# An antibody Fv against a bacterial YdhG-like domain

Target, a YdhG-like domain-containing protein: MVEVNAGKWFDSVATDQQPIADRLRQLVFATVPCAVEEIKWSRPCYKVGGKLFCYLQTAKSHVTLGFQNGTSLDDPYGLLEGTGKDMRHTKIRSSAEINEVALLEQAAR

Starting Fv: VH: QVQLQQSDAELVKPGASVKISCKASGYTYDNYAIHWVKQKPEQGLEWIGYIMISDGRTKYNEKFKGKATLTADKSSSTAYMQLNSLTSEDSAVYFCKMGRPSYWGQGTTLTVSS VL: DIVMTQSQKFMSTSLGNRVSVTCKASQNVGNYVAWFQQKPGQSPKTLIYSATNRHSGVPDRFTGSGSGTDFTLTINNVQSEDLAEYFCQQLYRLPHTFGGGTKLEIK

Here is the predicted structure of the unmutated complex.
């Protein structure tokens, strides 16, 4: 069941970012149908088998899709960035050319 | 409008090295990859690898490991490809391409001649 | 490596006609296919991304279709400036691989 708090988070996204956030949410569930969505740390977090694999976060000019174990992912499109020990992320500035399915598939395993 | 400007054509001798540049303009962000592609008339298009501008992380086609080295200068928005130990098989047009958004450079012709 | 096959190397047509360029992947690549146009002496230009979406500035007479293994680029109302070679590319797995190309001639 999708959390009611998650719906409020998506409704509260800035108007120019709502298409991006909505498309990414749709993509997570299309890619990982058994994903569990919950709000943690003021952002949507996605789990499979109790394991967090990705999250969404808004920023001033983009929506961030973050990967908990991003350093272990094969990044075929060259989308990931970040300097942390394990986490990597990509910044999405448009609903065009969204192609993170391969990353989501890998992260959910 | 995003534009990728590549360095000029090169004529070099076998055994030499060459460094081809690709400068991005019209894009104010640094979170993109530059891909490199080789084109020969009989062999079509081959993907060489990419480099992430923001952190210098690379991926290579196994066929080109040891032949190509990808680097970047984030402050000038410029990617580089160095080709080593050149032979006539390396004669080709080399393109850079921004991964997302998708835009191509104009190409750099490399001729390796004895 | 995933092989992308464009079975027709050459196609010839007349102005105003409709042509279809096909591309077959050796395994399922979802919708991770792009189409490129390369005019003689020029660099490639991106026409279609994600199998079906037109890139910025591409005329709506260019349409992409297909998913999985079978992909088609359709050019409606062919214009003289459409004389070019057309390539597909899969972007599902490394190394990214291209089709062999289809050269379109306009009578």
């Amino acid at each position: 069941m999708v959390e009611v708090n998650a719906g409020k988070w998506f409704d509260s996204v800035a108007t120019d970012q709502q298409p991006i956030a909505d498309r990414l949410r749709q993509l997570v569930f299309a890619t990982v149908p058994c994903a569990v969505e919950e709000i943690k740390w003021s952002r949507p977090c996605y789990k499979v088998g109790g394991k967090l694999f990705c999250y969404l976060q808004t920023a001033k000019s983009h929506v961030t899709l973050g990967f908990q174990n991003g350093t272990s992912l094969d990044d075929p499109y060259g989308l990931l960035e970040g300097t942390g020990k394990d986490m990597r992320h990509t910044k999405i500035r448009s609903s065009a050319e969204i192609n993170e399915v391969a990353l989501l598939e890998q992260a959910a395993r | 409008q995003v534009q990728l400007q590549q360095s000029d054509a090169e004529l070099v001798k076998p055994g030499a090295s060459v460094k081809i540049s690709c400068k991005a303009s019209g894009y104010t962000y640094d979170n993109y990859a530059i891909h490199w592609v080789k084109q020969k008339p009989e062999q079509g298009l081959e993907w060489i690898g990419y480099i992430m501008i923001s952190d210098g992380r690379t991926k290579y086609n196994e066929k080109f490991k040891g032949k190509a080295t990808l680097t970047a200068d984030k402050s000038s928005s410029t990617a580089y490809m160095q080709l080593n130990s050149l032979t006539s098989e390396d004669s080709a047009v080399y393109f850079c391409k921004m991964g997302r958004p998708s835009y191509w450079g104009q190409g750099t012709t490399l001729t390796v001649s004895s | 490596d995933i092989v992308m096959t464009q079975s027709q190397k050459f196609m010839s047509t007349s102005l105003g006609n409709r042509v279809s360029v096909t591309c077959k992947a050796s395994q399922n690549v979802g919708n991770y296919v792009a189409w490129f146009q390369q005019k003689p002496g020029q660099s490639p230009k991106t026409l279609i991304y994600s199998a079906t979406n037109r890139h910025s500035g591409v005329p709506d007479r260019f349409t992409g279709s297909g998913s999985g293994t079978d992909f088609t680029l359709t050019i409606n109302n062919v214009q003289s400036e459409d004389l070019a070679e057309y390539f597909c590319q899969q972007l599902y797995r490394l190394p990214h691989t291209f089709g062999g190309g289809t050269k379109l001639e306009i009578k």

The site comprises the target's D74–E81 loop, the T90–R93 stretch, and the A96–E100 loop with the helix that follows. VH starts out mainly against the first two, while VL reaches target P76, Y77 and the region from A96 onward. All structures and outcomes here come from model predictions, not experiments.

Numbering is sequential along each chain. Each mutant is made from, and compared with, the best design so far, called the incumbent.

## The VL edge and the target's D74–E81 loop

The first mutant changes VL Y to T at position 32 and H to K at position 55. It is predicted to bind more tightly and becomes the incumbent. VL T32 keeps the tyrosine's contact with target V101 but gives up Y77 and N99. VL K55 forms a salt bridge with target E97, which histidine only grazed. Either substitution could be responsible.

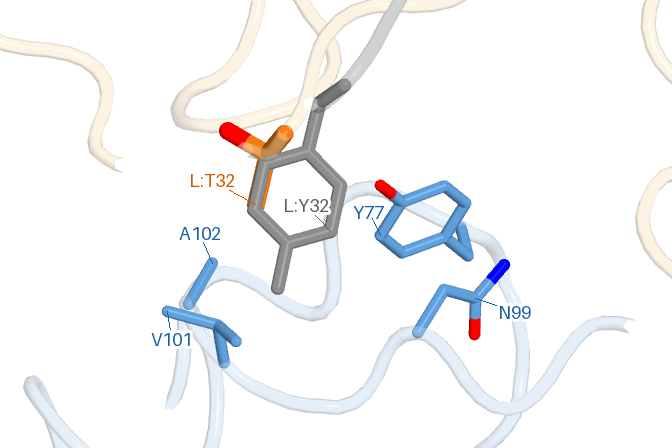
VL Y to T at position 32, with the old side chain gray, the new one orange, and target Y77, N99, V101 and A102 blue. Each close-up shows one of several predicted models, with close polar atoms joined by dashes; a bond that most other predictions lack is treated as absent in the text.

Changing VH A to L at position 33 and H to M at position 35 is predicted to be severely damaging. No reliable pose emerges. VH A33 lay against target G78, where leucine may not fit, and methionine cannot reproduce the hydrogen bond from VH H35 to the target Y77 backbone.

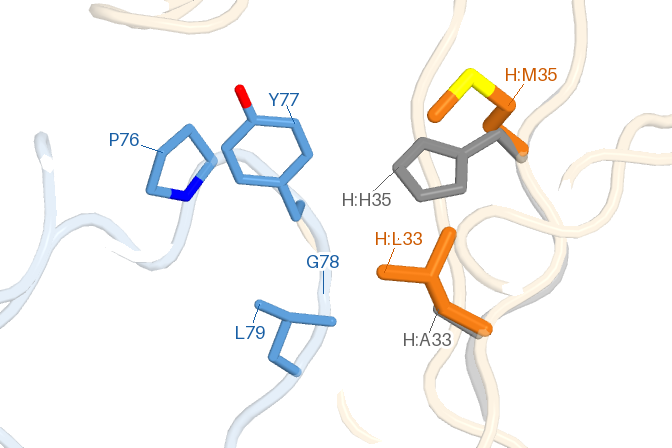
VH A to L at position 33 and H to M at position 35, laid onto the earlier pose by target P76–L79.

With VH N to Y at position 31, computed binding goes down. The asparagine hydrogen-bonded to target E81 and R93, whereas tyrosine merely rests against E81. The pose shifts and VH H35 trades the target Y77 backbone for that of P76, suggesting that the ring is too bulky here.

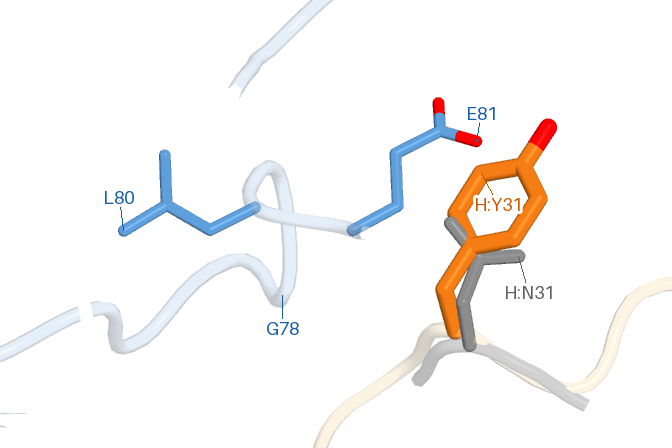
VH N to Y at position 31 near target G78, L80 and E81, with the old binder laid onto the new pose.

A mutant with VH R to T at position 57 and VL L to Y at position 91 is expected to be a much weaker binder. The model cannot place it confidently. Threonine is probably too short for the arginine's hydrogen bond to the target L80 backbone, and tyrosine may crowd target Y77, which the leucine touched.

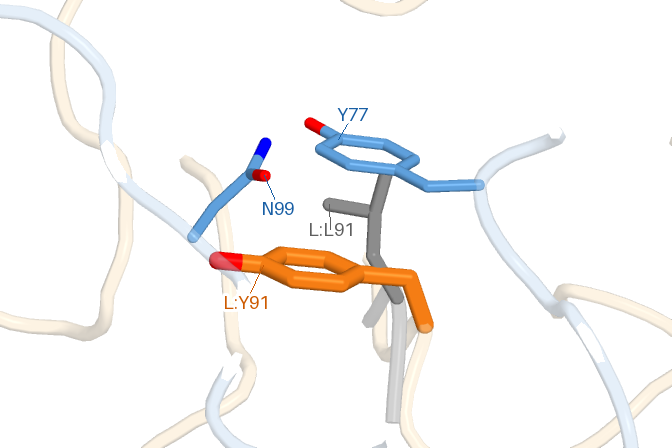
VL L to Y at position 91, with target Y77 and N99.

The next mutant, VH R to K at position 57 with VL L to K at position 91, is predicted to bind more weakly. VH K57 loses the bond to the target L80 backbone and lies near the like charge of target R88. VL K91 still touches target Y77, but may pay for bringing a charge into a hydrophobic contact.

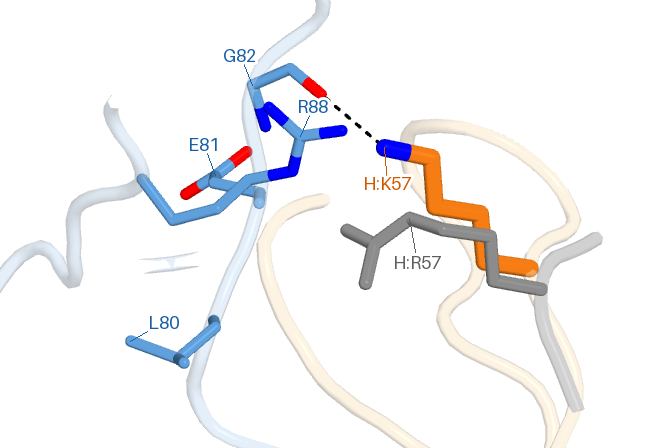
VH R to K at position 57, with target L80, E81, G82 and R88.

For VH Y to K at position 50, computed binding falls sharply. The tyrosine hydrogen-bonded to target D75 and its backbone while covering G78, and the mutant has no dependable pose. Lysine might seem suited to an acidic loop, but charge apparently cannot replace the ring and hydroxyl.

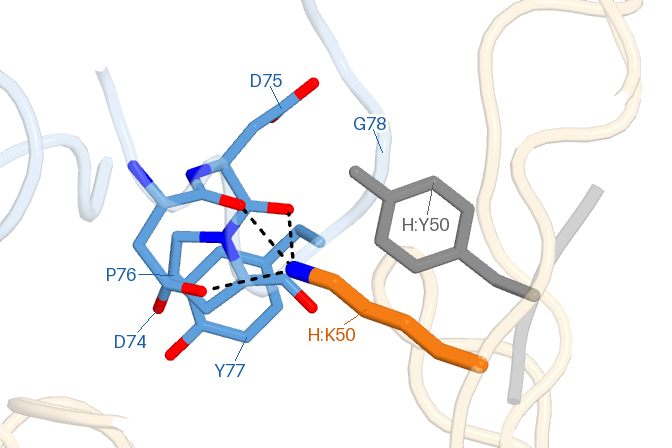
VH Y to K at position 50, with target D74–G78.

VH M to N at position 52 is predicted to be advantageous, giving a new incumbent. Methionine simply leaned on target G78, whereas asparagine hydrogen-bonds to its backbone, which glycine leaves accessible. VH N31 also gains a bond to the target L79 backbone, though it loses R93. A short polar group seems to suit this exposed main chain.

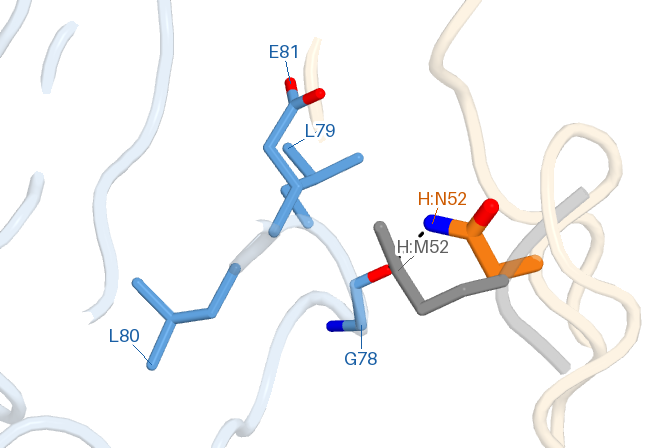
VH M to N at position 52, with target G78–E81.

Combining VH Y to D at position 50 with VL L to N at position 91 is expected to give a far weaker binder. No convincing pose is found. Both original residues packed against target Y77, so the pair probably strips away its hydrophobic cover while bringing an acid near target D75.

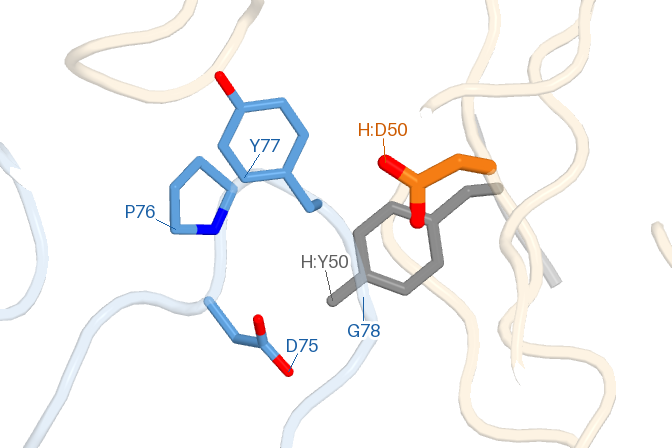
VH Y to D at position 50, laid onto the earlier pose by target D75–G78.

VH N to S at position 31 is predicted to be tolerated, with essentially no change, and the incumbent stays. Serine loses the bond to the target L79 backbone but keeps the one to E81. Set beside the tyrosine result, this suggests that a small hydrogen-bonding residue suffices.

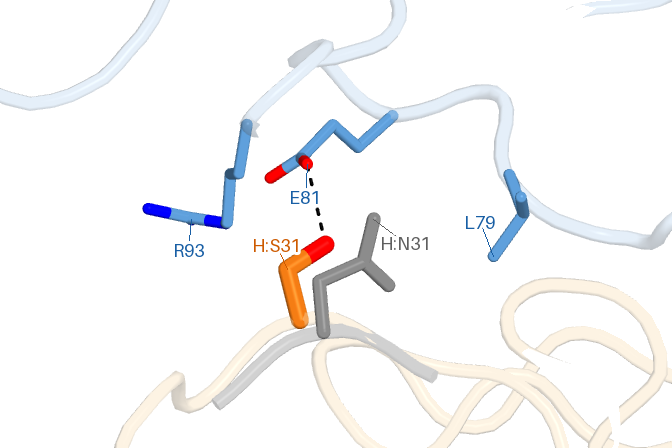
VH N to S at position 31, with target L79, E81 and R93.

When VH takes Y to F at position 32 and H to Y at position 35, computed binding drops steeply. Position 32 scarcely meets the target in either form. VH Y35 packs against target P76 in place of the histidine's packing and hydrogen bond at Y77, and the pose moves. The larger ring at 35 is the likelier cause, although it is not isolated.

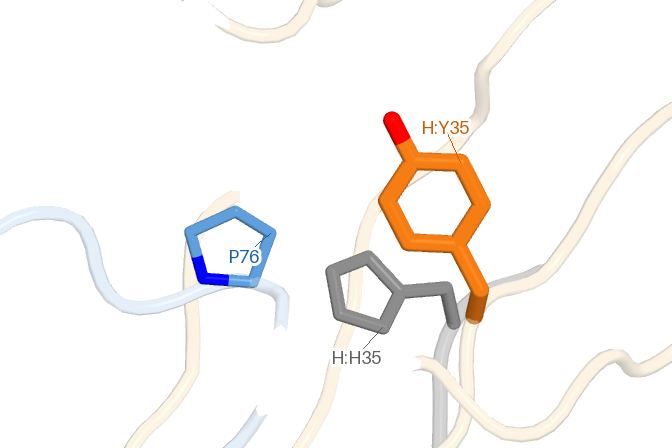
VH H to Y at position 35 beside target P76, with the old binder laid onto the new pose.

## The target helix and the surroundings of Y77

VL Y to D at position 92 together with R to S at position 93 is predicted to be damaging. VL Y92 lay on target A102 and hydrogen-bonded to E105 and R109, whereas aspartate sets an acid beside E105, and the pose shifts. VL S93 removes a likely repulsion with target R109 but makes no lasting contact, and any relief seems outweighed.

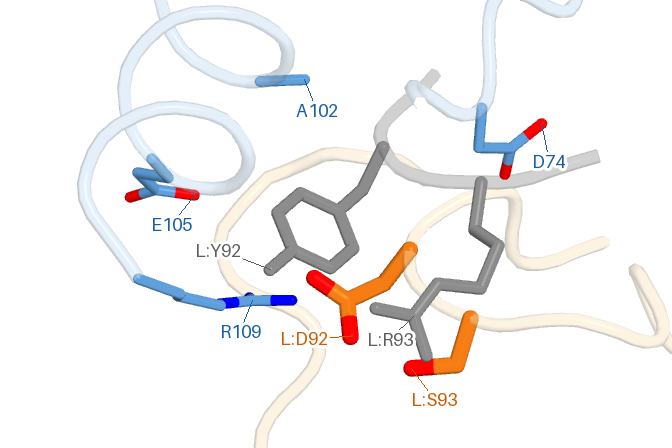
VL Y to D at position 92 and R to S at position 93, with target D74, A102, E105 and R109.

The mutant carrying VH G to I at position 99 and VL K to H at position 55 is expected to be a stronger binder. It becomes the incumbent. Isoleucine packs against target Y77, which glycine hardly reached, and VH R100 gains a bond to the target K91 backbone. Restoring VL H55 sacrifices the salt bridge to target E97, so filling space beside Y77 is the more plausible source of the gain.

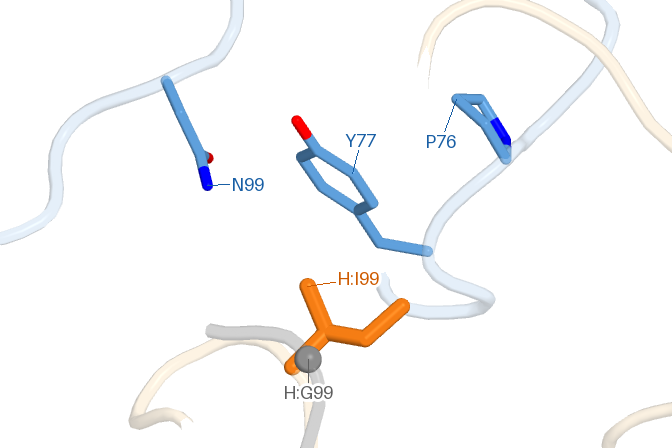
VH G to I at position 99, with target P76, Y77 and N99.

On its own, VH R to K at position 57 leaves computed binding about level, and arginine is retained. Lysine gives up the salt bridge to target D75 and the bond to the L80 backbone, and approaches R88. The contacts do not explain this tolerance. It hints that VL K91 caused the earlier double-lysine loss, although the background differs.

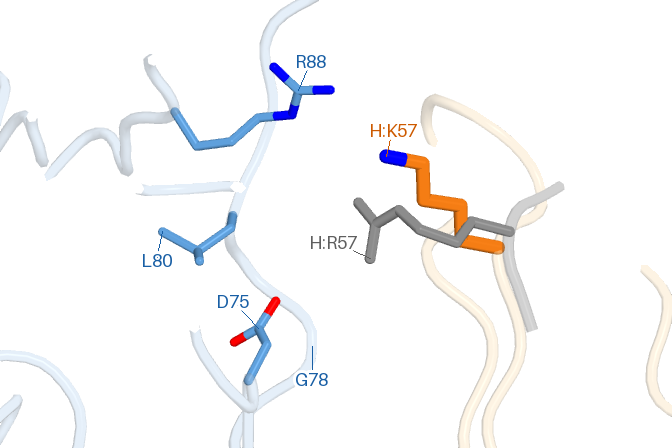
VH R to K at position 57, with target D75, G78, L80 and R88.

With VL G to R at position 30 and V to L at position 33, the Fv is predicted to bind more tightly. This mutant takes over as incumbent. Where glycine made no lasting contact, arginine lies along target V101 and forms a salt bridge with E105, while neighboring VL N31 gains hydrogen bonds to target N99. Position 33 stays clear of the target, so arginine probably contributes more, though leucine could help shape the loop.

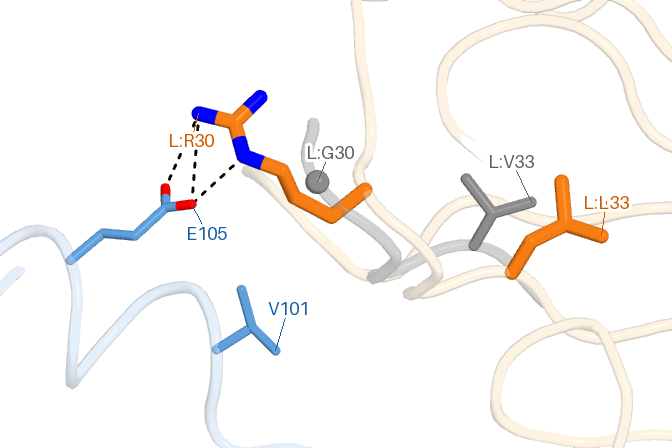
VL G to R at position 30 and V to L at position 33, with target V101 and E105.

## The VH face from target D74 to E100

Computed binding goes down with VH Y to S at position 32 and Y to S at position 50. Neither serine holds onto the target. Little contact is lost at 32, but VH Y50 had covered target Y77 and G78 and bonded to the D75 backbone. The salt bridge from VH K59 to target D74 also disappears.

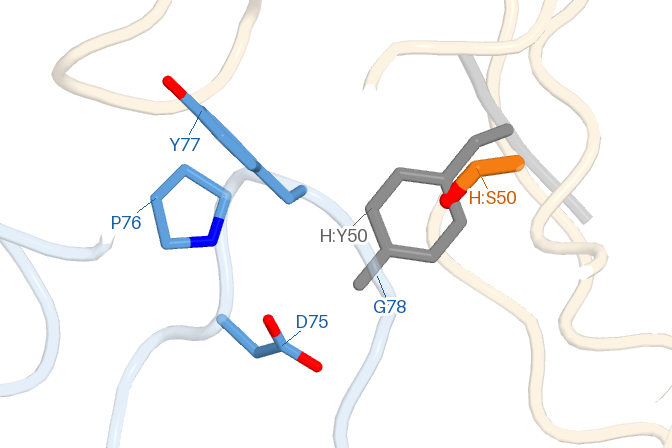
VH Y to S at position 50, with target D75–G78.

VH H to V at position 35 is expected to give a weaker binder. Valine neither packs against target Y77 nor bonds to its backbone, and VH R100 loses its bonds to target T90 and K91. New packing by VL L91 and H96 apparently fails to compensate.

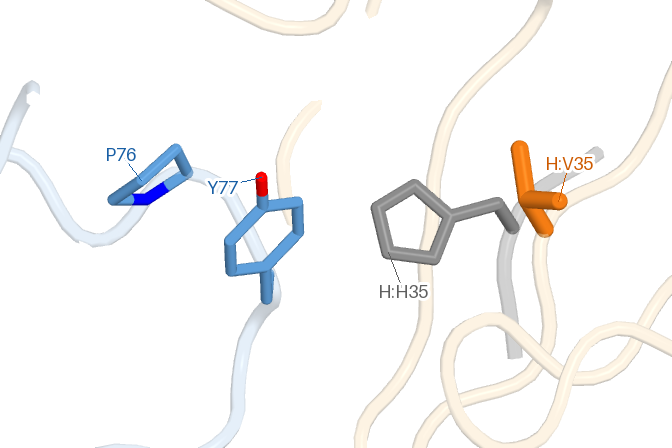
VH H to V at position 35, with target P76 and Y77.

The mutant with VH R to N at position 100 is predicted to bind more weakly. Arginine packed along target L79 and E97, hydrogen-bonded to T90 and the K91 backbone, and paired with E100. Asparagine contacts target Y77 and E97, but appears to lack the reach and charge to engage the strand and E100.

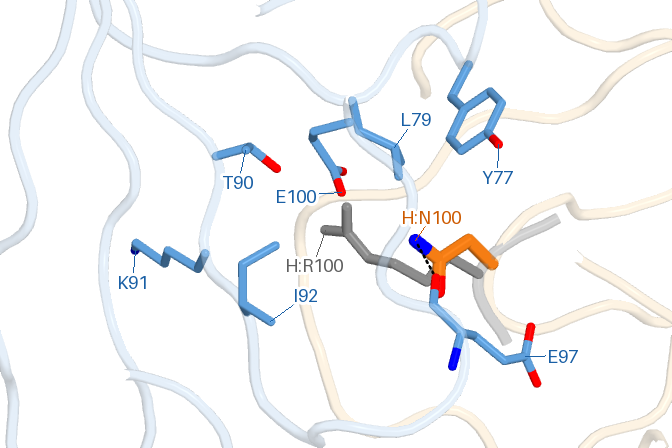
VH R to N at position 100, with target Y77, L79, T90–I92, E97 and E100.

Pairing VH H to Q at position 35 with I to F at position 99 is predicted to be damaging. Phenylalanine touches target L79 as well as Y77, but glutamine only brushes Y77 and loses the backbone bond. VL N31 also lets go of target N99. Either the missing histidine or the added bulk could explain the result.

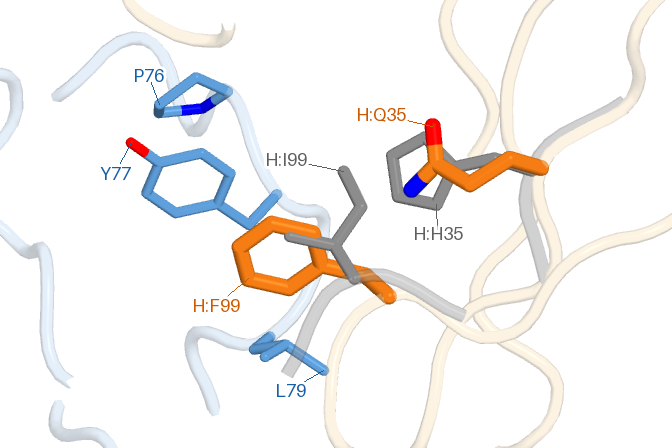
VH H to Q at position 35 and I to F at position 99, with target P76, Y77 and L79.

## The resulting Fv

The best design overall carries VH N52 and I99 with VL R30, T32 and L33, while VL position 55 is back to histidine. It is predicted to bind much more tightly than the starting Fv, with a confidently modelled interface.

Final sequences: VH: QVQLQQSDAELVKPGASVKISCKASGYTYDNYAIHWVKQKPEQGLEWIGYINISDGRTKYNEKFKGKATLTADKSSSTAYMQLNSLTSEDSAVYFCKMIRPSYWGQGTTLTVSS VL: DIVMTQSQKFMSTSLGNRVSVTCKASQNVRNTLAWFQQKPGQSPKTLIYSATNRHSGVPDRFTGSGSGTDFTLTINNVQSEDLAEYFCQQLYRLPHTFGGGTKLEIK

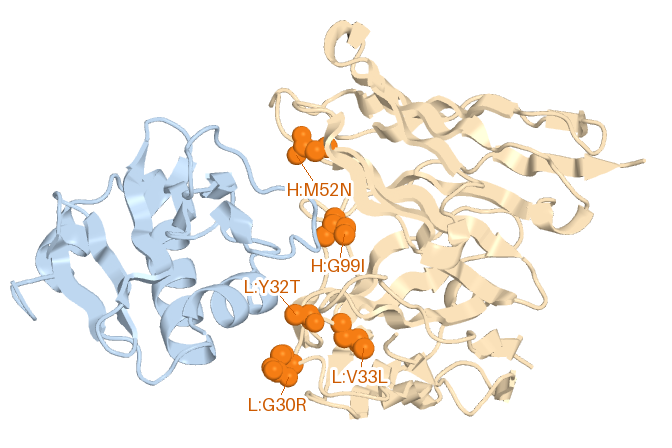
The final complex, with the target pale blue, the Fv pale orange, and side chains that differ from the start as orange spheres.

## What the target wants

The predictions favor a binder that encloses target Y77 and hydrogen-bonds to the surrounding backbone. VH H35 and Y50 do both, and every mutant replacing either fares worse. They are best accompanied by a hydrophobic residue such as isoleucine at VH 99, asparagine at VH 52, and a small polar residue at VH 31 facing target E81.

Long, basic side chains are favored where they reach acids: VH R100 toward target E100 and the adjacent strand, and probably VL R30 toward E105. VH 57 accepts arginine or lysine, and the bridge from VL 55 to target E97 appears dispensable.

The predictions argue against a bulky ring at VH 31, lysine at VH 50 and shortening VH R100. On evidence from paired substitutions only, they also discourage enlarging VH A33, replacing VL L91, and putting an acid in place of VL Y92.